The binder in this study covers a mostly helical patch on the FlaF protein of Rhodobacterales. Hydrophobic valine, leucine and isoleucine side chains share this surface with charged arginines, glutamates and aspartates.

The target's sequence: MSISAYKQTIRESASPKQIEARVFARITGSMEQHRANWLAARDKFARTAVLAHGLRDAVAENRVLWSRLRTDLTDENNQLPAELRANLLSIAMWVDRTCGVVIGGGDGLPALIDVNQNILGGLSGQRPTPAAVTQDGTQSHAQAV

The starting design, a 78-residue minibinder: MSKRMRELRRKARYVEAGIKAARKKLKAGDKQGAAKDFRDLWIQAYDLAGMAPEDPAFNKEMESLAKQADKYDAKARA

The predicted pose of the binder on its target:
């Protein structure tokens, strides 16, 4: 198969950004499926059973996902704003360490899920402005018509 | 085989061919280009691995392609 045929297949399928978002969501959902059992596990030994029943694979996949993001962020041709790149790199390093801790039975699974969910929100679009947050407690900005 | 599975297998063949092409880049000394291709192919293979709950063998094949891409990405960056 030629490079041109490969590019045409990419063009005819979901965009690279859509594929990335879908993969993030699936890995996050896979970790979320184990959250309740993980939190109910009383110690690292009990957590080993949760890891063996699918969570270890989900966390390992998350680690690979973030490792690839980290590599892309350090690519000299990356065109993201420098501030966003630095923030994402810091998060990626924390994710890598925390995935290791969770695989060893330590704390961190809810935080990994939260970080992925926040990144998905940012990748899907800008976070809501303070006006969207005011929907929680006040409508004064909407009424400032 | 359903139309949907036929399409998924076509995408899988393109990923396989992409891996072969990226390995040729690596052998030719274009380590950075090959590593970028392997990263892109990993996420595509991984995506496919979650798309056929009715065909576990296909999903295992795609998981294997994803692991291959990850391995060659690491090799290209070494």
């Amino acid at each position: 198969m030629s490079i041109s045929a490969y590019k045409q297949t990419i063009r005819e399928s979901a965009s690279p950004k859509q594929i990335e978002a879908r993969v993030f969501a699936r890995i996050t959902g896979s970790m979320e499926q184990h959250r309740a059992n993980w939190l109910a596990a009383r110690d690292k030994f009990a957590r080993t059973a949760v890891l063996a029943h699918g969570l270890r694979d989900a966390v390992a996949e998350n680690r690979v996902l973030w490792s690839r993001l980290r590599t892309d962020l350090t690519d000299e041709n990356n065109q993201l704003p420098a501030e966003l790149r630095a923030n994402l790199l810091s998060i990626a390093m924390w994710v890598d360490r925390t995935c290791g801790v969770v695989i060893g039975g330590g704390d961190g699974l809810p935080a990994l899920i939260d970080v992925n969910q926040n990144i998905l929100g940012g990748l899907s679009g800008q976070r809501p402005t303070p006006a969207a947050v005011t929907q929680d407690g006040t409508q004064s900005h909407a009424q400032a018509v | 085989m359903s139309k949907r599975m036929r399409e998924l297998r076509r995408k899988a063949r393109y990923v396989e061919a992409g891996i072969k092409a990226a390995r040729k880049k690596l052998k030719a000394g274009d380590k950075q280009g090959a590593a970028k291709d392997f990263r892109d192919l990993w996420i595509q293979a991984y995506d496919l691995a979650g798309m056929a709950p009715e065909d576990p063998a296909f999903n295992k094949e795609m998981e294997s392609l994803a692991k291959q891409a990850d391995k060659y990405d690491a090799k290209a960056r070494a």

At the outset, the binder grips through its second helix. Its Arg39 lies against target Arg68 and Thr71, its Trp42 against target Val64 and Leu65, and its Ile43, Tyr46 and Asp47 gather around target Val23. All structures here are computer models, and the binding effects are predicted from them rather than measured. Each trial changes binder residues in the running best, initially the starting design.

Do Gln44Ile and Tyr46Glu weaken the interaction with the target? No, predicted binding is essentially unaffected, and the running best stays. Tyr46 touched target Ile27 and hydrogen-bonded to target Glu61. Glutamate loses both contacts and sits near Glu61's like charge, but forms a salt bridge with target Arg26, while Ile44 newly reaches target Tyr6 and Ile10. Gains and losses may cancel.

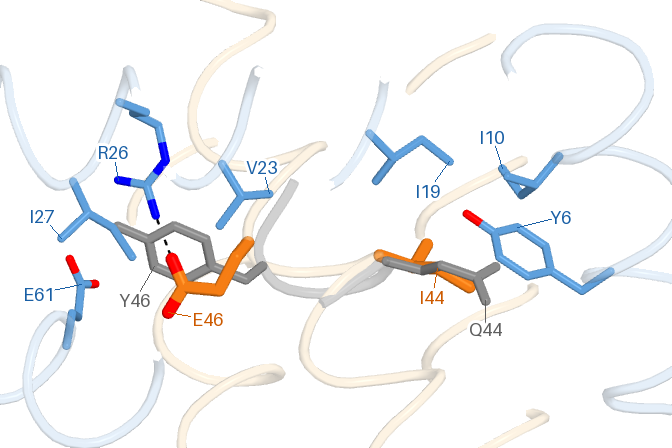
Tyr46Glu and Gln44Ile near target Tyr6, Ile10, Arg26 and Glu61, with old side chains gray, new ones orange and target residues blue. Each close-up shows one of several predicted models, with close polar atoms joined by dashes; the text goes by what most predictions agree on, which may be fewer bonds.

What's the binding verdict on Trp42Met and Asp47Val? Unfavorable: much weaker predicted binding. Methionine removes the broad ring covering target Val64 and Leu65, and valine cannot keep Asp47's salt bridge to target Arg22. Either loss could matter, but the variant has no reliable bound structure to inspect.

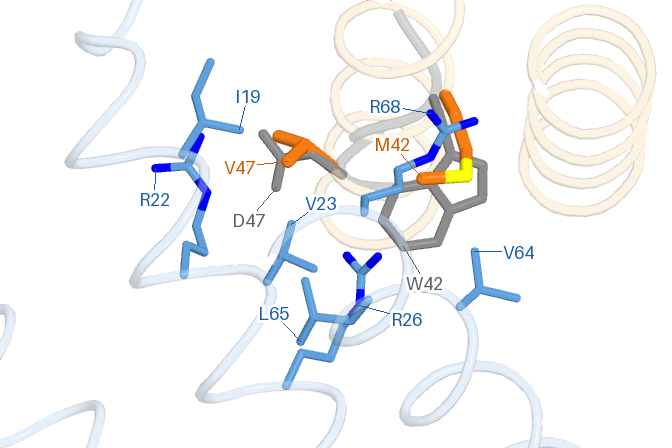
Trp42Met and Asp47Val overlaid on the earlier pose, near target Arg22, Val64 and Leu65.

What do Lys11Leu and Ile43Phe do to affinity? They raise it greatly in the prediction, making this the running best. Ile43 touched target Ile19, Glu20 and Val23. Phenylalanine gives up Ile19 but extends to target Leu65 and Arg68, plausibly filling the space between the helices better. In the binder's first helix, Leu11 meets target Ile10, where lysine had no lasting contact. The binder also shifts, pairing its Asp70 with target Arg68, so neither change can take sole credit.

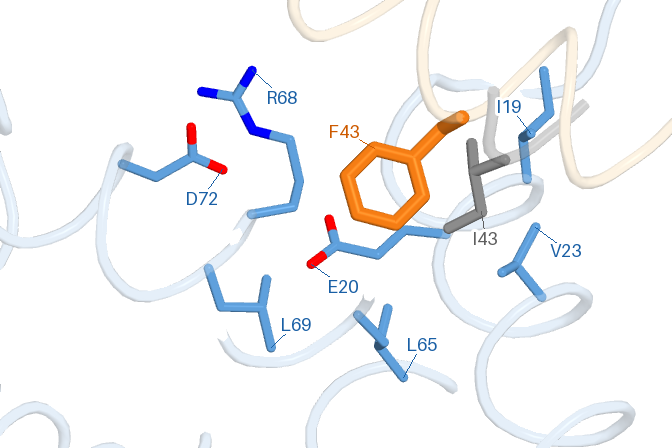
Ile43Phe among target Glu20, Val23, Leu65 and Arg68.

Is the binder improved by Gln44His and Asp73Tyr? It appears so: modelled binding strengthens, and both changes carry forward. On the binder's third helix, Tyr73 trades aspartate's salt bridge with target Arg68 for packing against Arg68 and Thr71 and a hydrogen bond to target Asp75. His44 rests on target Ile10 and Ile19, where glutamine only grazed Ile19. The pose shifts, and the broader coverage may explain the gain.

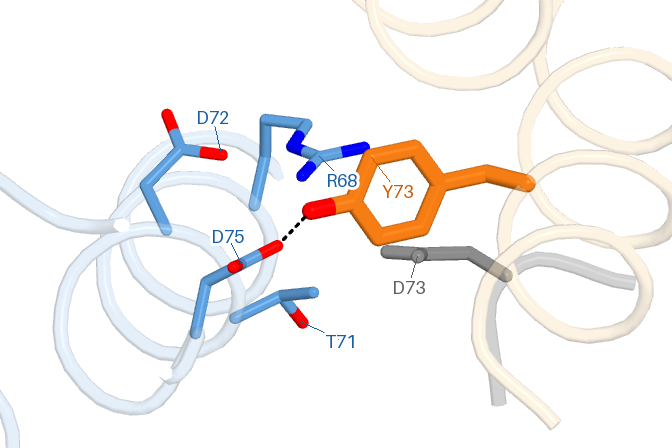
Asp73Tyr beside target Arg68, Thr71 and Asp75.

If the budget covers only variants that improve binding, does Arg39Asp with Asp47Phe qualify? It doesn't; predicted binding falls steeply, and the binder cannot be placed with confidence. Binder Arg39 was bridging target Glu20 and Asp72, acids that would probably repel an aspartate. Phe47, meanwhile, has no charge to offer target Arg22.

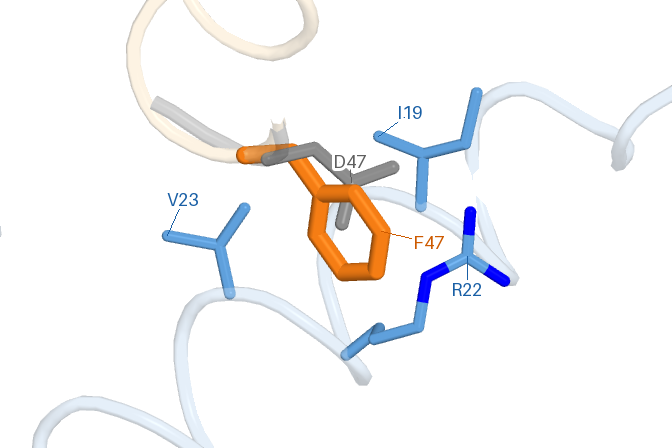
Asp47Phe overlaid on the earlier pose, near target Ile19, Arg22 and Val23.

Do Arg39Lys and Tyr46Ile weaken the interaction? Yes, the modelled interaction is far weaker. In a shifted pose, lysine keeps the salt bridge to target Asp72 but misses Glu20. Isoleucine stays on target Val23 but loses the tyrosine's contacts with Glu61 and Val64. Both replacements seem to span less of the surface.

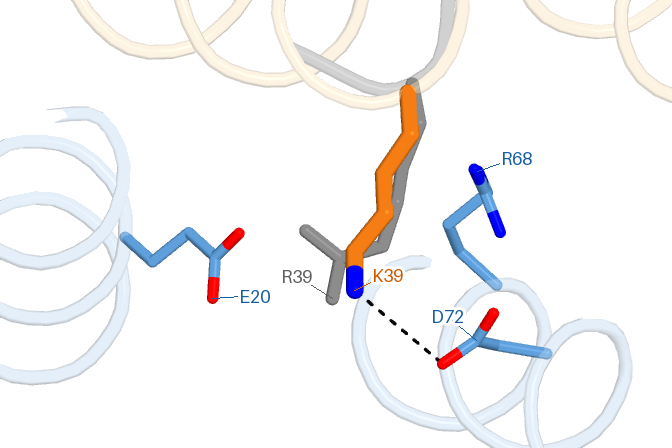
Arg39Lys with target Glu20, Arg68 and Asp72.

What's the verdict on Ala17Val and Tyr46Trp? Unfavorable: computed binding is much weaker. Tryptophan leaves target Val64, although it gains packing on target Arg26 and a hydrogen bond to Glu61. Elsewhere, binder Tyr73 loses its hydrogen bond to target Asp75. Binder position 17 has no steady target contact in either form, and the contacts alone do not explain so large a drop.

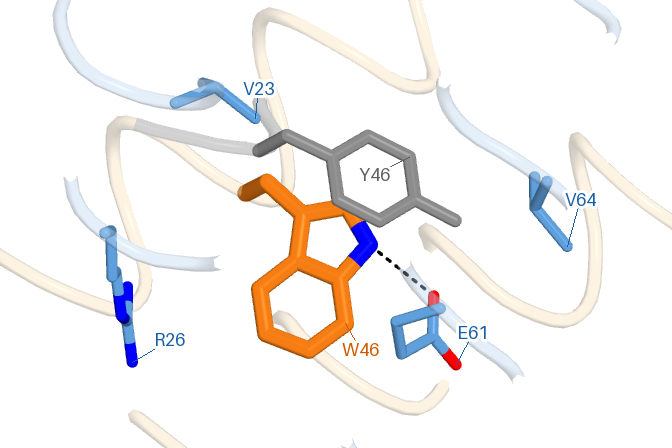
Tyr46Trp with target Val23, Arg26, Glu61 and Val64.

A basic question: what do Tyr46Asn and Arg77Tyr do to affinity? They are predicted to reduce it sharply. The small asparagine still touches target Val23 and hydrogen-bonds to Arg26, but no longer reaches Glu61 or Val64. Binder Tyr77 leans on target Thr71 at the cost of arginine's salt bridge to Asp75. Both losses may contribute.

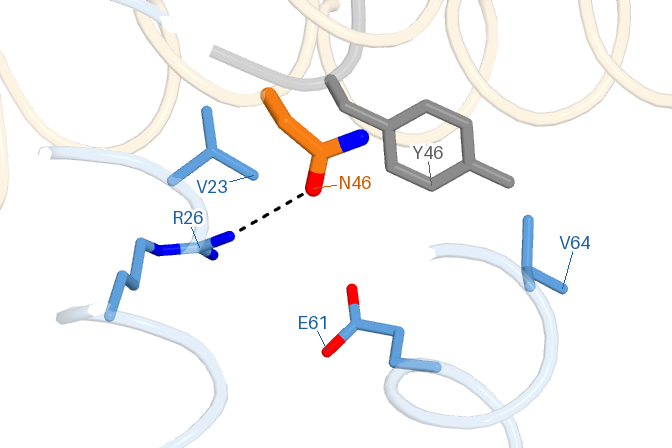
Tyr46Asn with target Val23, Arg26, Glu61 and Val64.

Is the binder improved by Phe43Leu and Tyr73Glu? It appears not; expected binding worsens greatly. As the binder shifts, leucine picks up target Ile19 but loses Glu20 and Leu65. Glu73 could in principle pair with target Arg68, yet it makes no stable contact and the tyrosine's packing disappears. New salt bridges elsewhere apparently cannot make up for the missing rings.

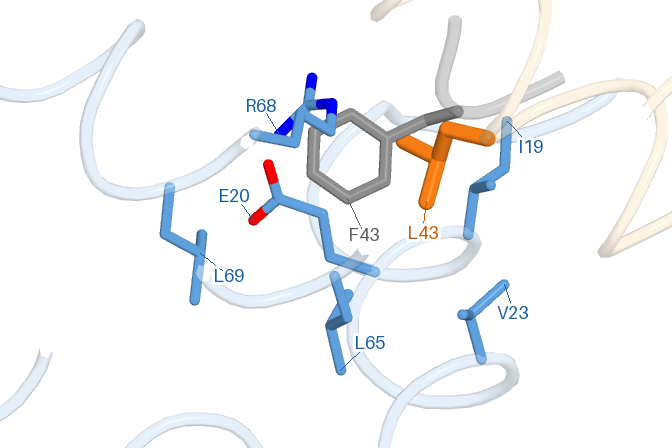
Phe43Leu among target Ile19, Glu20, Val23, Leu65 and Arg68.

Would Tyr14Arg with Ala17Gly earn a place in a budget reserved for stronger binders? It wouldn't; computed binding goes far down. Binder Tyr14 lay against target Met1, Tyr6 and Thr9, while arginine holds none of them and the pose moves. Position 17 still has no steady partner, but glycine tends to destabilize helices and may loosen the binder's first one.

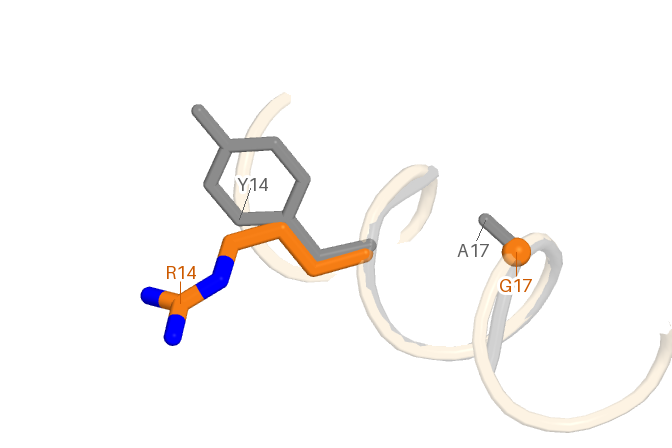
Tyr14Arg and Ala17Gly, with the old binder overlaid on the new pose and no target residue near enough to draw.

Do Phe43His and Arg77Lys weaken the interaction? Yes, severely in the prediction, and no dependable pose emerges. Histidine puts a polar ring where phenylalanine touched hydrophobic target Val23 and Leu65. Lysine keeps the charge that paired with target Asp75, so histidine is the likelier culprit, though it is not tested alone.

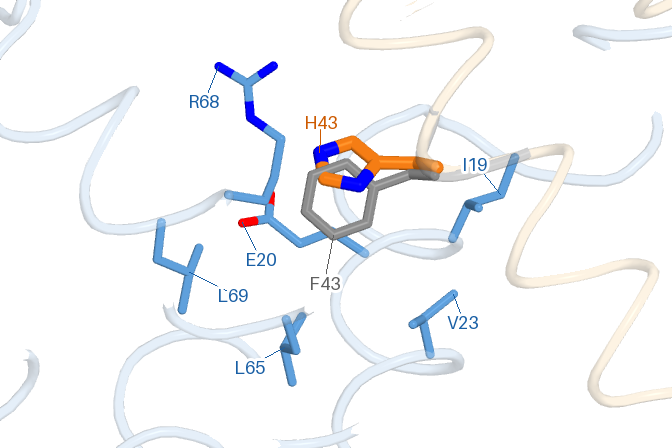
Phe43His overlaid on the earlier pose, near target Val23, Leu65 and Arg68.

What's the binding verdict on Trp42Gln with Phe43His? Unfavorable: far weaker modelled binding, with no trustworthy placement of the binder. The original rings both lay against target Leu65 and Arg68. Making both positions more polar probably strips the interface of its hydrophobic center.

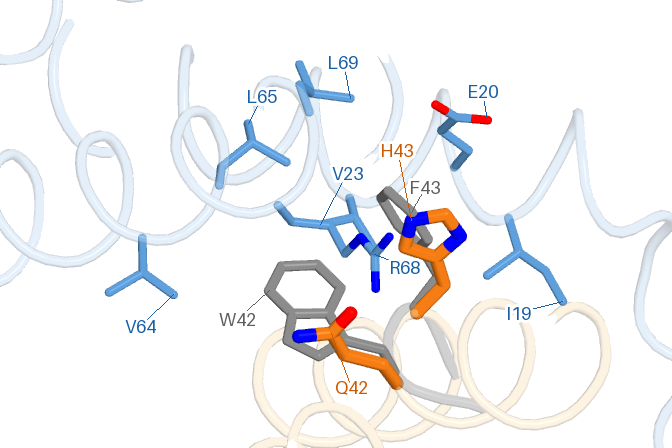
Trp42Gln and Phe43His overlaid on the earlier pose, near target Val23, Val64, Leu65 and Arg68.

What do His44Gln and Glu63Lys do to affinity? They raise predicted affinity, and this variant becomes the running best. The restored glutamine gives up target Ile10 and only brushes Ile19. On the binder's third helix, Glu63 had no regular partner, whereas Lys63 lies against target Glu61 and forms a salt bridge with it. That charge match is the likelier source of the gain.

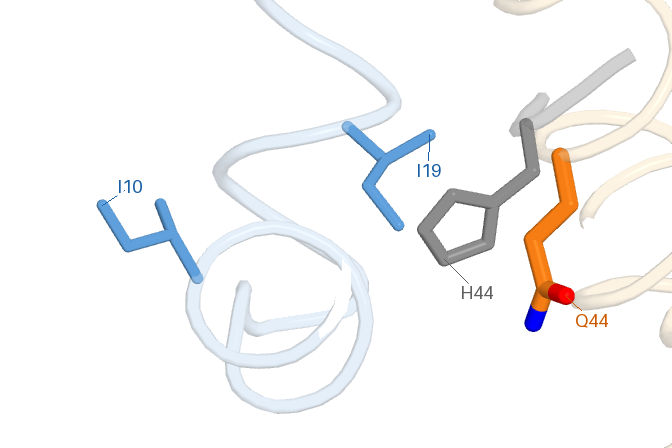
His44Gln beside target Ile10 and Ile19.

Is the binder improved by Glu7Ser and Phe43Pro? It appears not; predicted binding is much worse. Binder position 7 has no steady target contact before or after. Proline merely skims target Ile19, Val23 and Arg68, and it may also distort the binder's second helix. The pose shifts, and binder Arg39 loses its salt bridge to target Glu20.

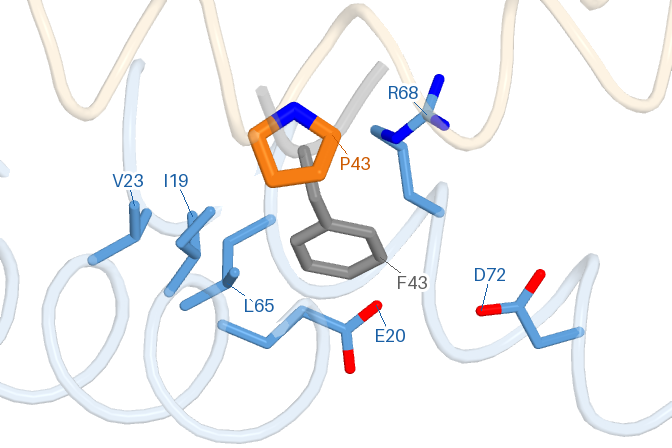
Phe43Pro among target Ile19, Glu20, Val23, Leu65 and Arg68.

With funds only for improved binding, do Arg10Leu and Tyr14Lys qualify? They don't; computed binding is about flat, and the running best stays. Neither binder position engages the target steadily, before or after. Tyr14 has already lost its earlier contacts in this running best, which may be why replacing it costs little here.

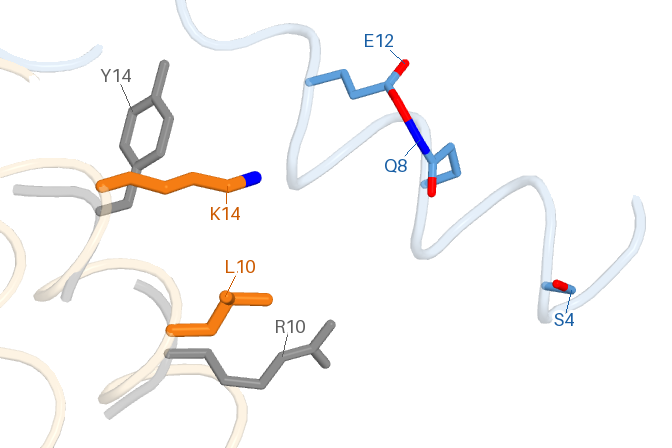
Arg10Leu and Tyr14Lys near target Ser4, Gln8 and Glu12.

Do Phe43Ile and Gln44Leu weaken the interaction? Yes, they are predicted to weaken it greatly. Isoleucine touches target Ile19 and Glu20 but loses Val23, Leu65 and Arg68. The binder moves, and its Tyr73 no longer hydrogen-bonds to target Asp75. Leu44 only grazes target Ile19, as glutamine did, which points to the lost phenylalanine as the main cause.

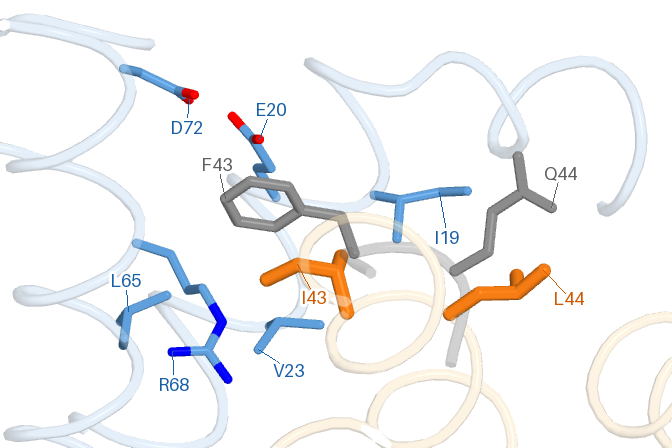
Phe43Ile and Gln44Leu near target Ile19, Glu20, Val23, Leu65 and Arg68.

The best design overall carries Lys11Leu, Ile43Phe, Glu63Lys and Asp73Tyr, with position 44 back at glutamine. It is predicted to bind far better than the start, and its interface is modelled with confidence.

Its sequence: MSKRMRELRRLARYVEAGIKAARKKLKAGDKQGAAKDFRDLWFQAYDLAGMAPEDPAFNKEMKSLAKQADKYYAKARA

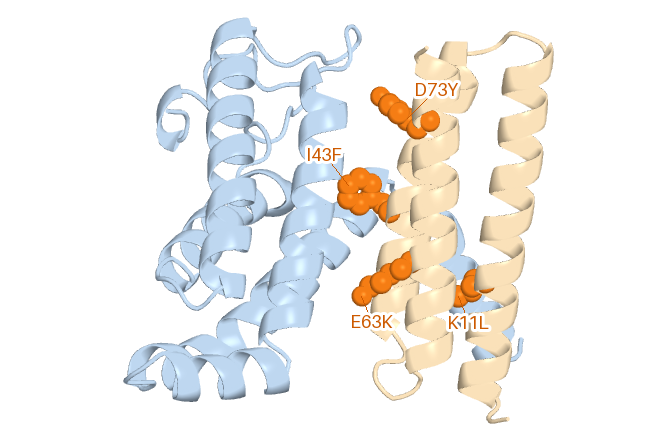
The final complex, with the target pale blue, the binder pale orange and side chains that differ from the start as orange spheres.

So what does FlaF want from a binder? Because the changes come in pairs, the lesson for any one position is an inference. The predictions favor an aromatic center on the binder's second helix, most clearly Phe43 reaching from target Val23 to Leu65 and Arg68. Beside it, binder Trp42 covers target Leu65 and Arg68, and binder Tyr46 spans target Val23, Glu61 and Val64. Tyrosine is the safest choice at 46, although glutamate is tolerated alongside Ile44 in the starting design.

Around that center, the predictions favor matched charges: binder Arg39 with target Glu20 and Asp72, binder Asp47 with target Arg22, binder Lys63 with target Glu61, binder Asp70 with target Arg68, and binder Arg77 with target Asp75. Binder position 73 suits a tyrosine, which can both pack and hydrogen-bond, while positions 10, 14 and 44 look more forgiving, depending on the background. The predictions disfavor smaller, polar or helix-breaking residues at 43, removing the ring at 42, and reversing or erasing the charges that pair with the target.